The target was a bacterial ferritin/DPS protein domain-containing protein.

Target sequence: MRLAAENEMQHIGETHGAADHDHDMIHELSKRLDALWRMDQYIANADGDINLQNFWRDVKHQEQANVDRLKQLVKEHCAKDCF

Starting binder, an 83-residue minibinder: SPLRREIADLTRRTRAIIAEFKLEDLSPDERIKLAYLNEVYGAVMRNIGAMGGAEGVDLLEIALALAEALRRRVERRQAREAQ

Here is the predicted structure of the unmutated complex.
Amino acid sequence: MRLAAENEMQHIGETHGAADHDHDMIHELSKRLDALWRMDQYIANADGDINLQNFWRDVKHQEQANVDRLKQLVKEHCAKDCF
Amino acid sequence: SPLRREIADLTRRTRAIIAEFKLEDLSPDERIKLAYLNEVYGAVMRNIGAMGGAEGVDLLEIALALAEALRRRVERRQAREAQ
């Protein structure tokens, strides 16, 4: 898909490249938040199937860790005035 | 409760800063950053009822920090252009 576009990013040490990284973090934090709370719905829907419930609980646990890490990264970028 | 009051205060403050931005006054890069701020703020507000109060406060503090950072960025650019 995006085969040779990376060569056009040779000036990434300039402002534009930093904006792309901030975009990715904020977008993913938004998506992981929506996924995290969707797991609560899936766990409730799987009532009566403990193996499936436990799988969704494992997924929720991982998504919570992803959100926690992304929150920390966003905080660090705000503190450095990079946003 | 104290956490609910804090959530309400952070929400009001974040929304007030977002409302200060007029698209015609923003550079193209600043408009992109505003879109990402709105994206993460929207994700927080969509999920605020499902999260614990402390997590809601933490995420809203991040949204507020992003809003304040964008406001500082716009103010610095406008000051430079006035010179």
């Amino acid at each position: 898909m995006r085969l040779a576009a990376e060569n056009e990013m040779q000036h990434i040490g300039e402002t534009h490249g930093a904006a792309d990284h901030d975009h990715d973090m904020i977008h993913e934090l938004s998506k992981r938040l929506d996924a995290l709370w969707r797991m609560d719905q899936y766990i409730a829907n799987a009532d009566g199937d403990i193996n499936l419930q436990n799988f969704w609980r494992d997924v929720k646990h991982q998504e919570q860790a992803n959100v926690d890490r992304l929150k920390q990264l966003v905080k660090e970028h705000c503190a450095k005035d990079c946003f | 409760s104290p956490l609910r009051r804090e959530i309400a205060d952070l929400t009001r403050r974040t929304r007030a800063i977002i409302a200060e931005f007029k698209l015609e006054d923003l550079s193209p890069d600043e408009r992109i950053k505003l879109a990402y701020l709105n994206e993460v703020y929207g994700a927080v507000m969509r999920n605020i009822g499902a999260m614990g109060g402390a997590e809601g406060v933490d995420l809203l503090e991040i949204a507020l920090a992003l809003a304040e950072a964008l406001r500082r960025r716009v103010e610095r650019r406008q000051a430079r252009e006035a010179q």

Every structure and outcome here came from computation, so "better" and "worse" reflect predictions and not measured affinities.

Against the target, the Thr14→Val variant was predicted to perform on par with its parent, the starting design. The position lay in the binder's first helix, where neither threonine nor valine made lasting contact with the target. Trading a hydroxyl for a methyl there seemed to matter little, and Thr14 stayed.

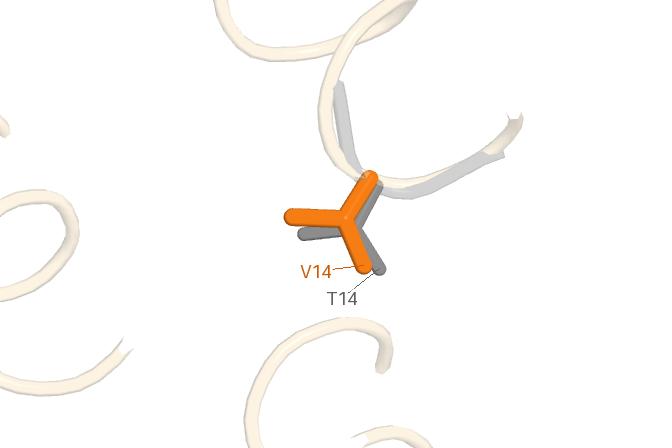
Thr14→Val, with no target residue near enough to draw; close-ups show the old side chain in gray, the new one in orange and target residues in blue. Each close-up shows one of several predicted models, with close polar atoms joined by dashes; the text goes by what most predictions agree on, which may be fewer bonds.

The binder bearing Glu39→Tyr was predicted to engage the target far less tightly than the parent. In the binder's second helix, Glu39 had hydrogen-bonded to the target's His27 and rested against both His27 and Ser30. Tyrosine kept only the packing with His27, and the backbone hydrogen bond between the binder's Val40 and Ser30 also disappeared. The bulky ring probably disturbed a close polar fit.

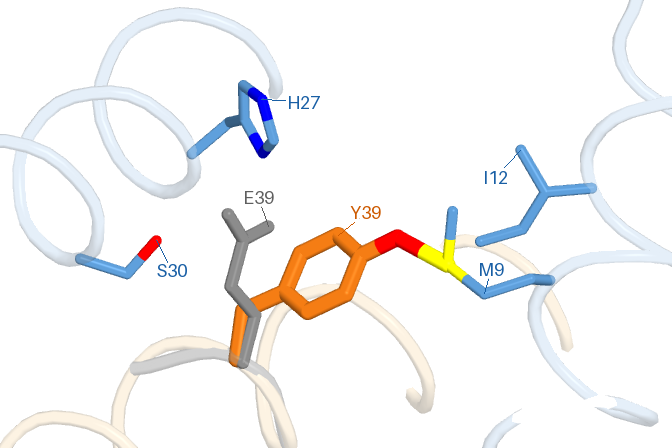
Glu39→Tyr with target Met9, Ile12, His27 and Ser30, the old binder overlaid on the new pose.

Following Ala50→Ile, predicted binding was reduced. Both side chains, farther along the second helix, lay against the target's Trp37, so the contacts did not explain the drop. One possibility is that a methyl group already filled the space beside the indole ring and a branched side chain crowded it.

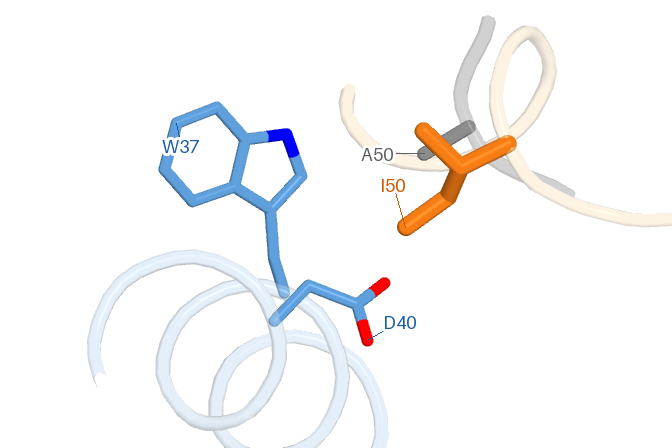
Ala50→Ile with target Trp37 and Asp40.

With Glu55→Lys, the binder was expected to rank far below the parent. Glu55, in the binder's third helix, had hydrogen-bonded to the target's Gln64 while sitting close to the like-charged Asp68. Reversing the charge might look like a remedy, but lysine found no stable partner, and a new contact between the binder's Ala69 and the target's Phe83 did not compensate. The target's Lys71 was also nearby, so the mutation may have exchanged one repulsion for another while giving up the hydrogen bond.

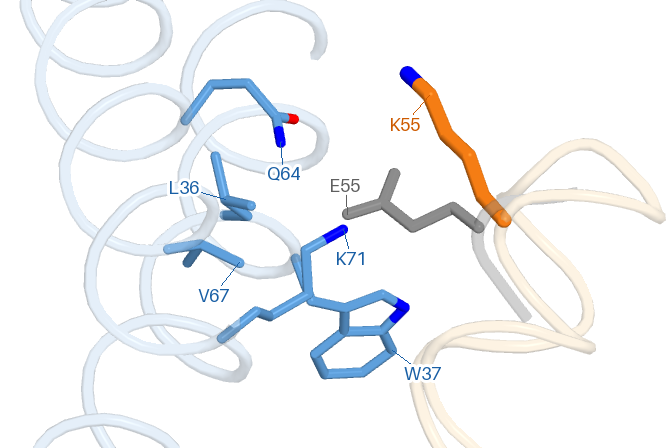
Glu55→Lys with target Leu36, Trp37, Gln64, Val67 and Lys71.

Against the parent, the Ala43→Pro variant lost on predicted affinity. Ala43 had nestled against the target's Ser30 and Leu33, whereas proline met Trp37. Contacts shifted elsewhere too: the binder's Glu39 and Val40 lost packing, while Glu39, Ala69 and Arg72 picked up new interactions. Proline cannot donate the backbone hydrogen bond that a helix needs, so it may have distorted the second helix and changed how the binder sat.

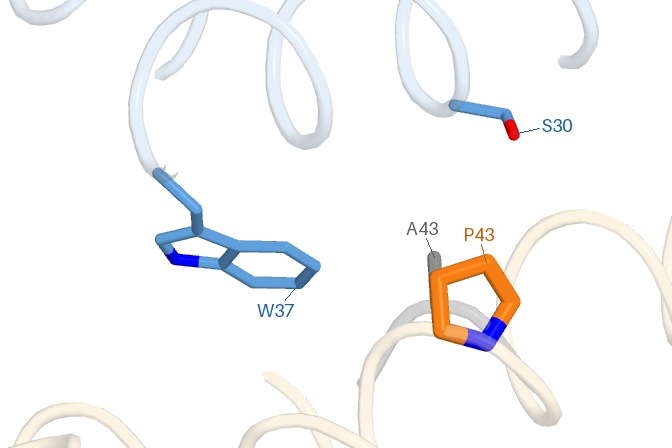
Ala43→Pro with target Ser30 and Trp37, the old binder overlaid on the new pose.

The Arg46→Tyr variant performed far worse than the parent in the predictions. Arg46 had reached from the second helix to form a salt bridge with the target's Asp34, and the neutral tyrosine made no consistent contact. The binder's Glu55 was no longer close to the target's Asp68, but any relief was apparently small beside the loss of the charge pair.

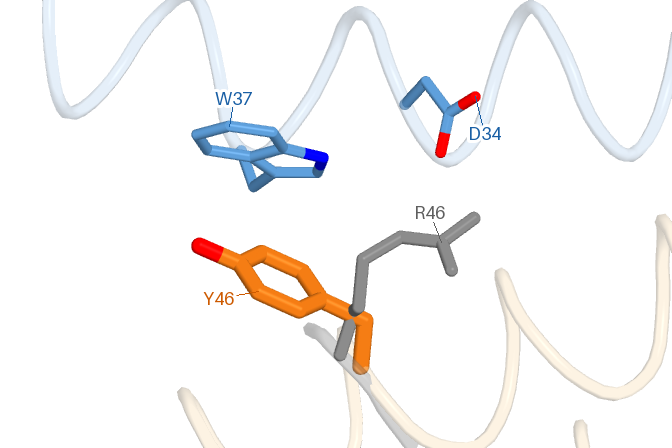
Arg46→Tyr with target Asp34 and Trp37.

The binder bearing Ile32→Arg was modelled as engaging the target more tightly than the parent. Ile32, in the second helix, had made no regular contact, and arginine only grazed the target's Thr15. Elsewhere, the binder's Tyr36 gained contact with the target's Asp22, and Ala69 with Phe83. The benefit may have been indirect, or a positive charge may have suited this acidic stretch of the target, but the contacts did not settle the matter. This variant became the parent.

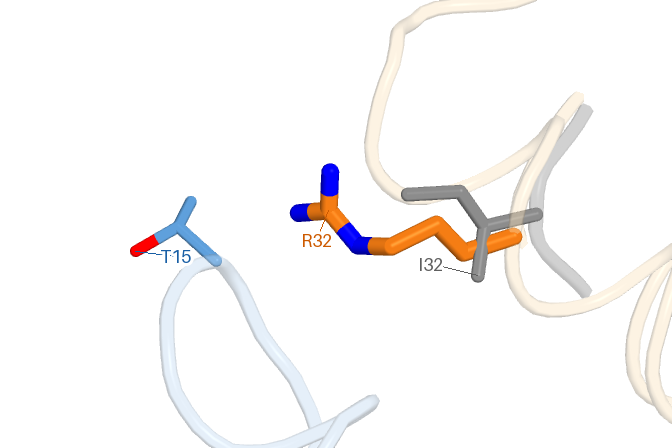
Ile32→Arg with target Thr15.

After Tyr36→His, computed binding was weaker than that of the new parent. Tyr36 had spread from the second helix across the target's Asp22, His23 and Ile26. Histidine kept His23 and Ile26 but no longer reached Asp22. Its smaller, more polar ring was probably a poorer cover for this partly hydrophobic patch.

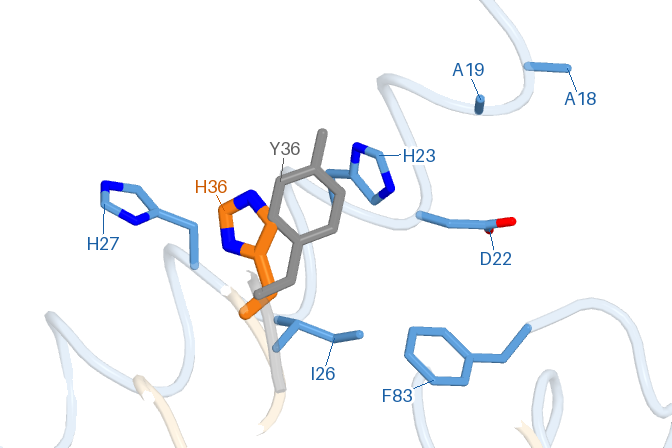
Tyr36→His with target Ala18, Ala19, Asp22, His23, Ile26, His27 and Phe83.

With Tyr36→Leu, the binder likely ranked alongside the parent. Leucine also gave up the target's Asp22, but it held His23 and Ile26 and added His27. Taken with the histidine result, this suggested that hydrophobic coverage mattered more here than an aromatic ring or the Asp22 contact itself. With no clear gain, Tyr36 was kept.

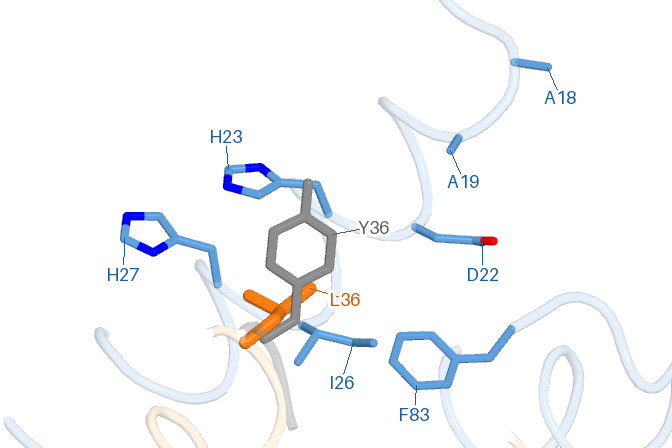
Tyr36→Leu with target Ala18, Ala19, Asp22, His23, Ile26, His27 and Phe83.

The Arg73→His variant lost heavily to the parent on predicted affinity. In the parent, Arg73 in the third helix hydrogen-bonded to the backbone of Phe83, the last residue of the target chain. The shorter histidine only brushed it. The binder's Lys33 also lost a salt bridge to the target's Asp22, and Tyr36 lost touch with the same residue, although Glu55 regained its hydrogen bond to Gln64. Arginine's reach and charge may have helped secure this whole end of the interface.

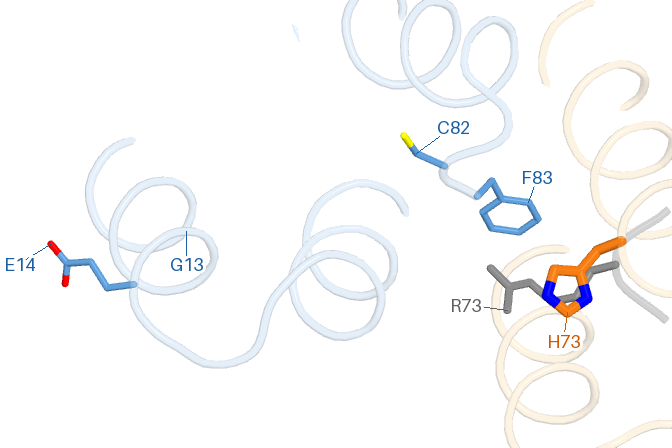
Arg73→His with target Gly13, Glu14, Cys82 and Phe83.

Against the target, the Leu59→Tyr variant was predicted to perform worse than the parent. Leu59, in the third helix, had sat against the target's Leu33 and Lys71. Tyrosine kept both and added Val67, but the binder's Glu55 lost the salt bridge it made to Lys71 in the parent, and Ile62 came away from Val74. The larger ring seemed to win its extra contact at its neighbors' expense.

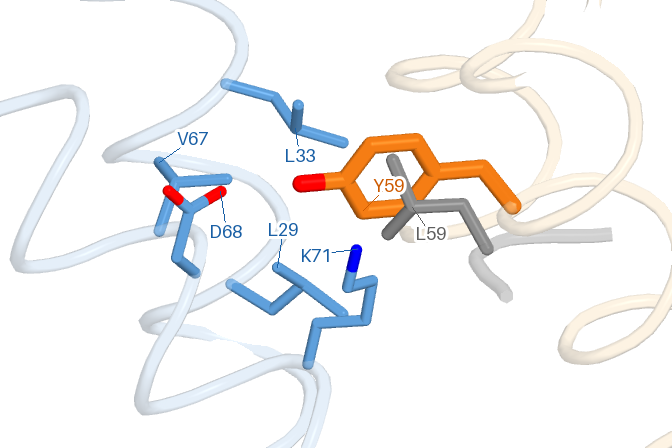
Leu59→Tyr with target Leu29, Leu33, Val67, Asp68 and Lys71.

The binder bearing Glu39→Lys was expected to hold the target much less tightly than the parent. Lysine lost the hydrogen bond to the target's His27 and only skimmed His27 and Ser30. The binder's Arg32 and Tyr36 gained contacts with His23 and His27, respectively, while Lys33 and Tyr36 let go of Asp22. A positive charge near the target's Lys31 could have added to the cost of losing glutamate's fit.

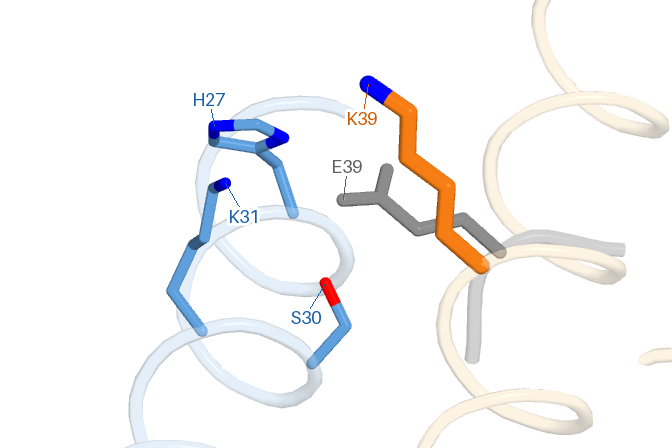
Glu39→Lys with target His27, Ser30 and Lys31.

Following Leu66→Phe, predicted binding fell sharply. From the third helix, Leu66 had fitted into a hydrophobic cluster formed by the target's Ile26, Val74, Cys78 and Phe83. Phenylalanine lost Val74, and the binder's Tyr36 slipped off Asp22. Both side chains are hydrophobic, so shape was the likely problem: a rigid, flat ring may not have settled where the branched leucine did.

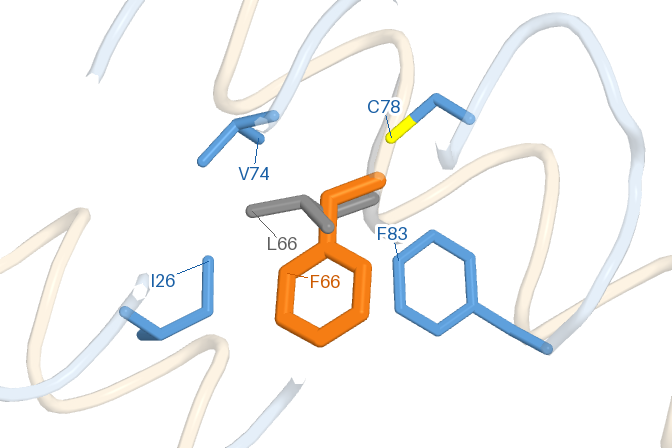
Leu66→Phe with target Ile26, Val74, Cys78 and Phe83.

With Glu39→His, the binder was computed to rank well below the parent. Histidine made only a glancing contact with the target's Ser30 and lost both the packing and the hydrogen bond with His27. The binder's Tyr36 again lost Asp22. A side chain that could form hydrogen bonds in principle was apparently not enough without glutamate's geometry or charge.

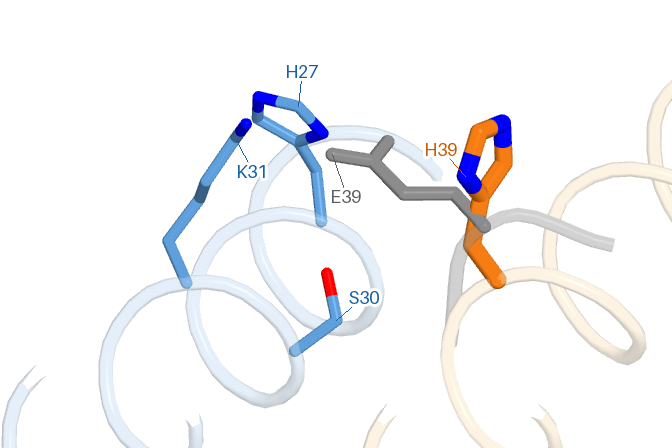
Glu39→His with target His27, Ser30 and Lys31.

Against the parent, the Glu39→Arg variant lost by a wide margin on predicted affinity. Arginine did preserve the hydrogen bond and packing with the target's His27, but it lost Ser30. The binder's Arg32 and Lys33 moved onto His23 and Tyr36 onto His27, while Lys33 and Tyr36 left Asp22. A bond to His27 was therefore not sufficient. Tyrosine, lysine, histidine and arginine all lacked both the negative charge and the close fit against Ser30, and either could have been decisive.

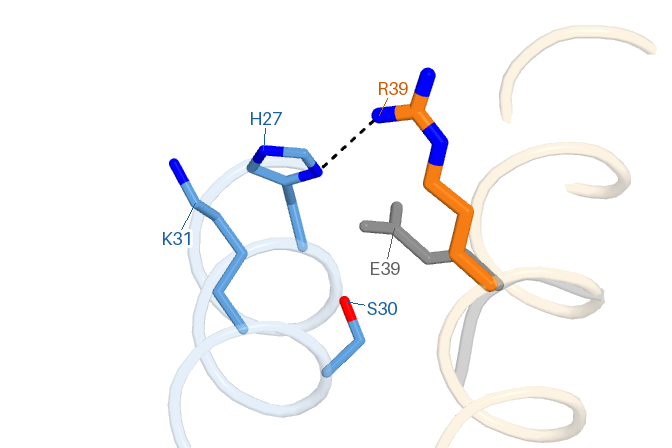
Glu39→Arg with target His27, Ser30 and Lys31.

The Val40→Leu variant was predicted to perform better than the parent. Like valine, leucine lay against the target's Ile26 and Leu29 and kept the backbone hydrogen bond to Ser30. Since the partners were unchanged, the contacts alone did not explain the gain. Leucine may have filled the hydrophobic space more fully, and its greater helix propensity may have steadied the second helix. The mutation joined Arg32 in the parent.

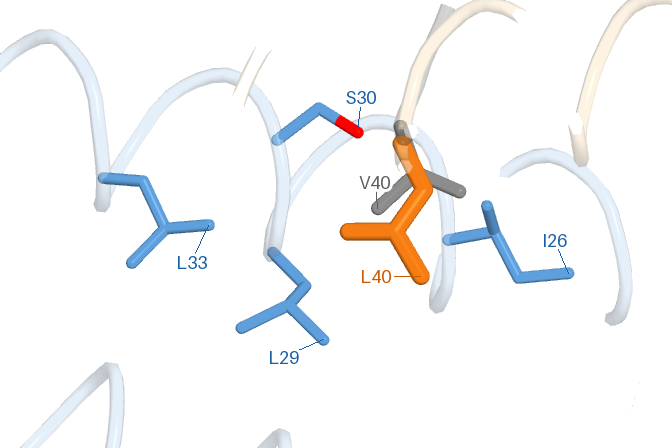
Val40→Leu with target Ile26, Leu29, Ser30 and Leu33.

The binder bearing Ile62→Tyr engaged the target far less tightly than this parent in the predictions. Ile62, in the third helix, had tucked against the target's Val74 and the flanking Lys71 and Lys75. Tyrosine kept the lysines but lost Val74. As at position 66, an aromatic ring seemed unable to reach the hydrophobic surface that a branched side chain had covered.

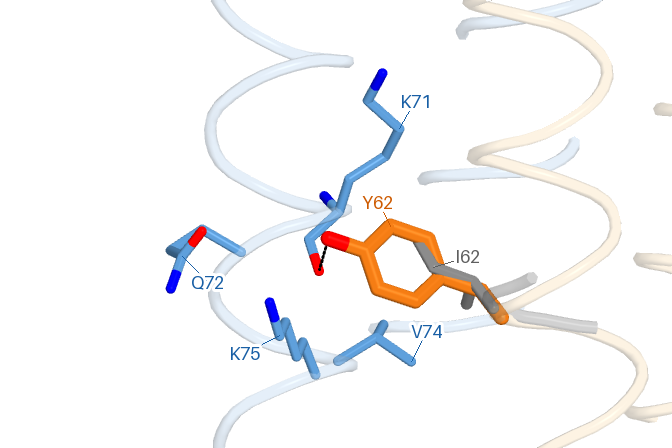
Ile62→Tyr with target Lys71, Gln72, Val74 and Lys75.

Following Asn47→Glu, modelled binding was reduced. Asn47, in the second helix, had hydrogen-bonded to the target's Asp34. Glutamate gained contact with Trp37 but put a negative charge beside that aspartate, and the binder's Tyr36 lost its contact with Asp22. Replacing a hydrogen-bond donor with a like charge was the most plausible cause.

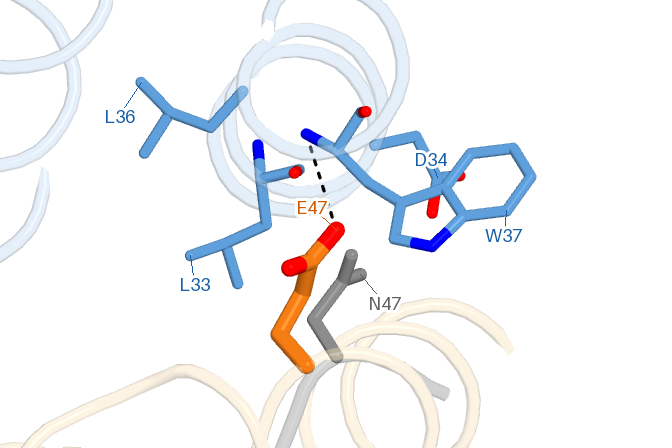
Asn47→Glu with target Leu33, Asp34, Leu36 and Trp37.

The best design overall carried Ile32→Arg + Val40→Leu. It ranked above the starting binder, and its interface was predicted with confidence.

Final sequence: SPLRREIADLTRRTRAIIAEFKLEDLSPDERRKLAYLNELYGAVMRNIGAMGGAEGVDLLEIALALAEALRRRVERRQAREAQ

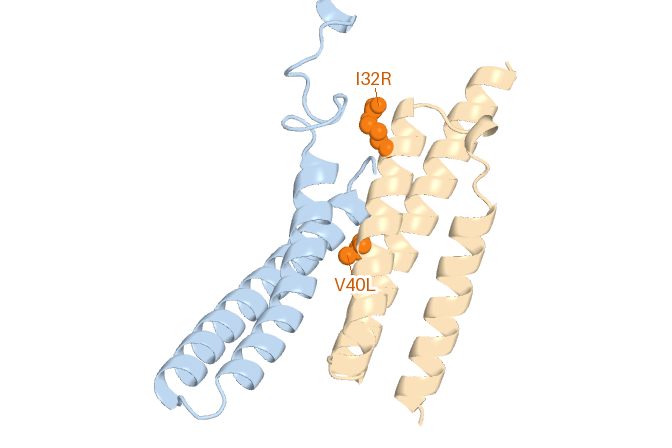
The final complex, with the target in pale blue, the binder in pale orange and the side chains that differ from the start as orange spheres.

For this target, the predictions favored a binder whose second and third helices supplied a core of branched aliphatic side chains. Leu40 covered the target's Ile26 and Leu29, Leu59 met Leu33, Ile62 met Val74, and Leu66 fitted among Ile26, Val74, Cys78 and Phe83. Position 36 accepted tyrosine or leucine over the target's His23 and Ile26, while alanine was preferred to the replacements tried at 43 and 50.

Around that core, they favored specific polar partners: binder Glu39 for the target's His27 and Ser30, Arg46 and Asn47 for Asp34, Glu55 for Lys71 or Gln64, and Arg73 for the backbone of Phe83. Arginine was also preferred to isoleucine at binder position 32, despite little direct contact. The binder's Lys33 paired with Asp22, and its Asp58 with Lys71 and Lys75, though neither position was varied.

The changes to avoid, by these predictions, were aromatic rings at binder positions 59, 62 and 66, histidine at 36, proline at 43, extra bulk at 50, an acid facing the target's Asp34, and giving up the charged side chains at 39, 46, 55 or 73.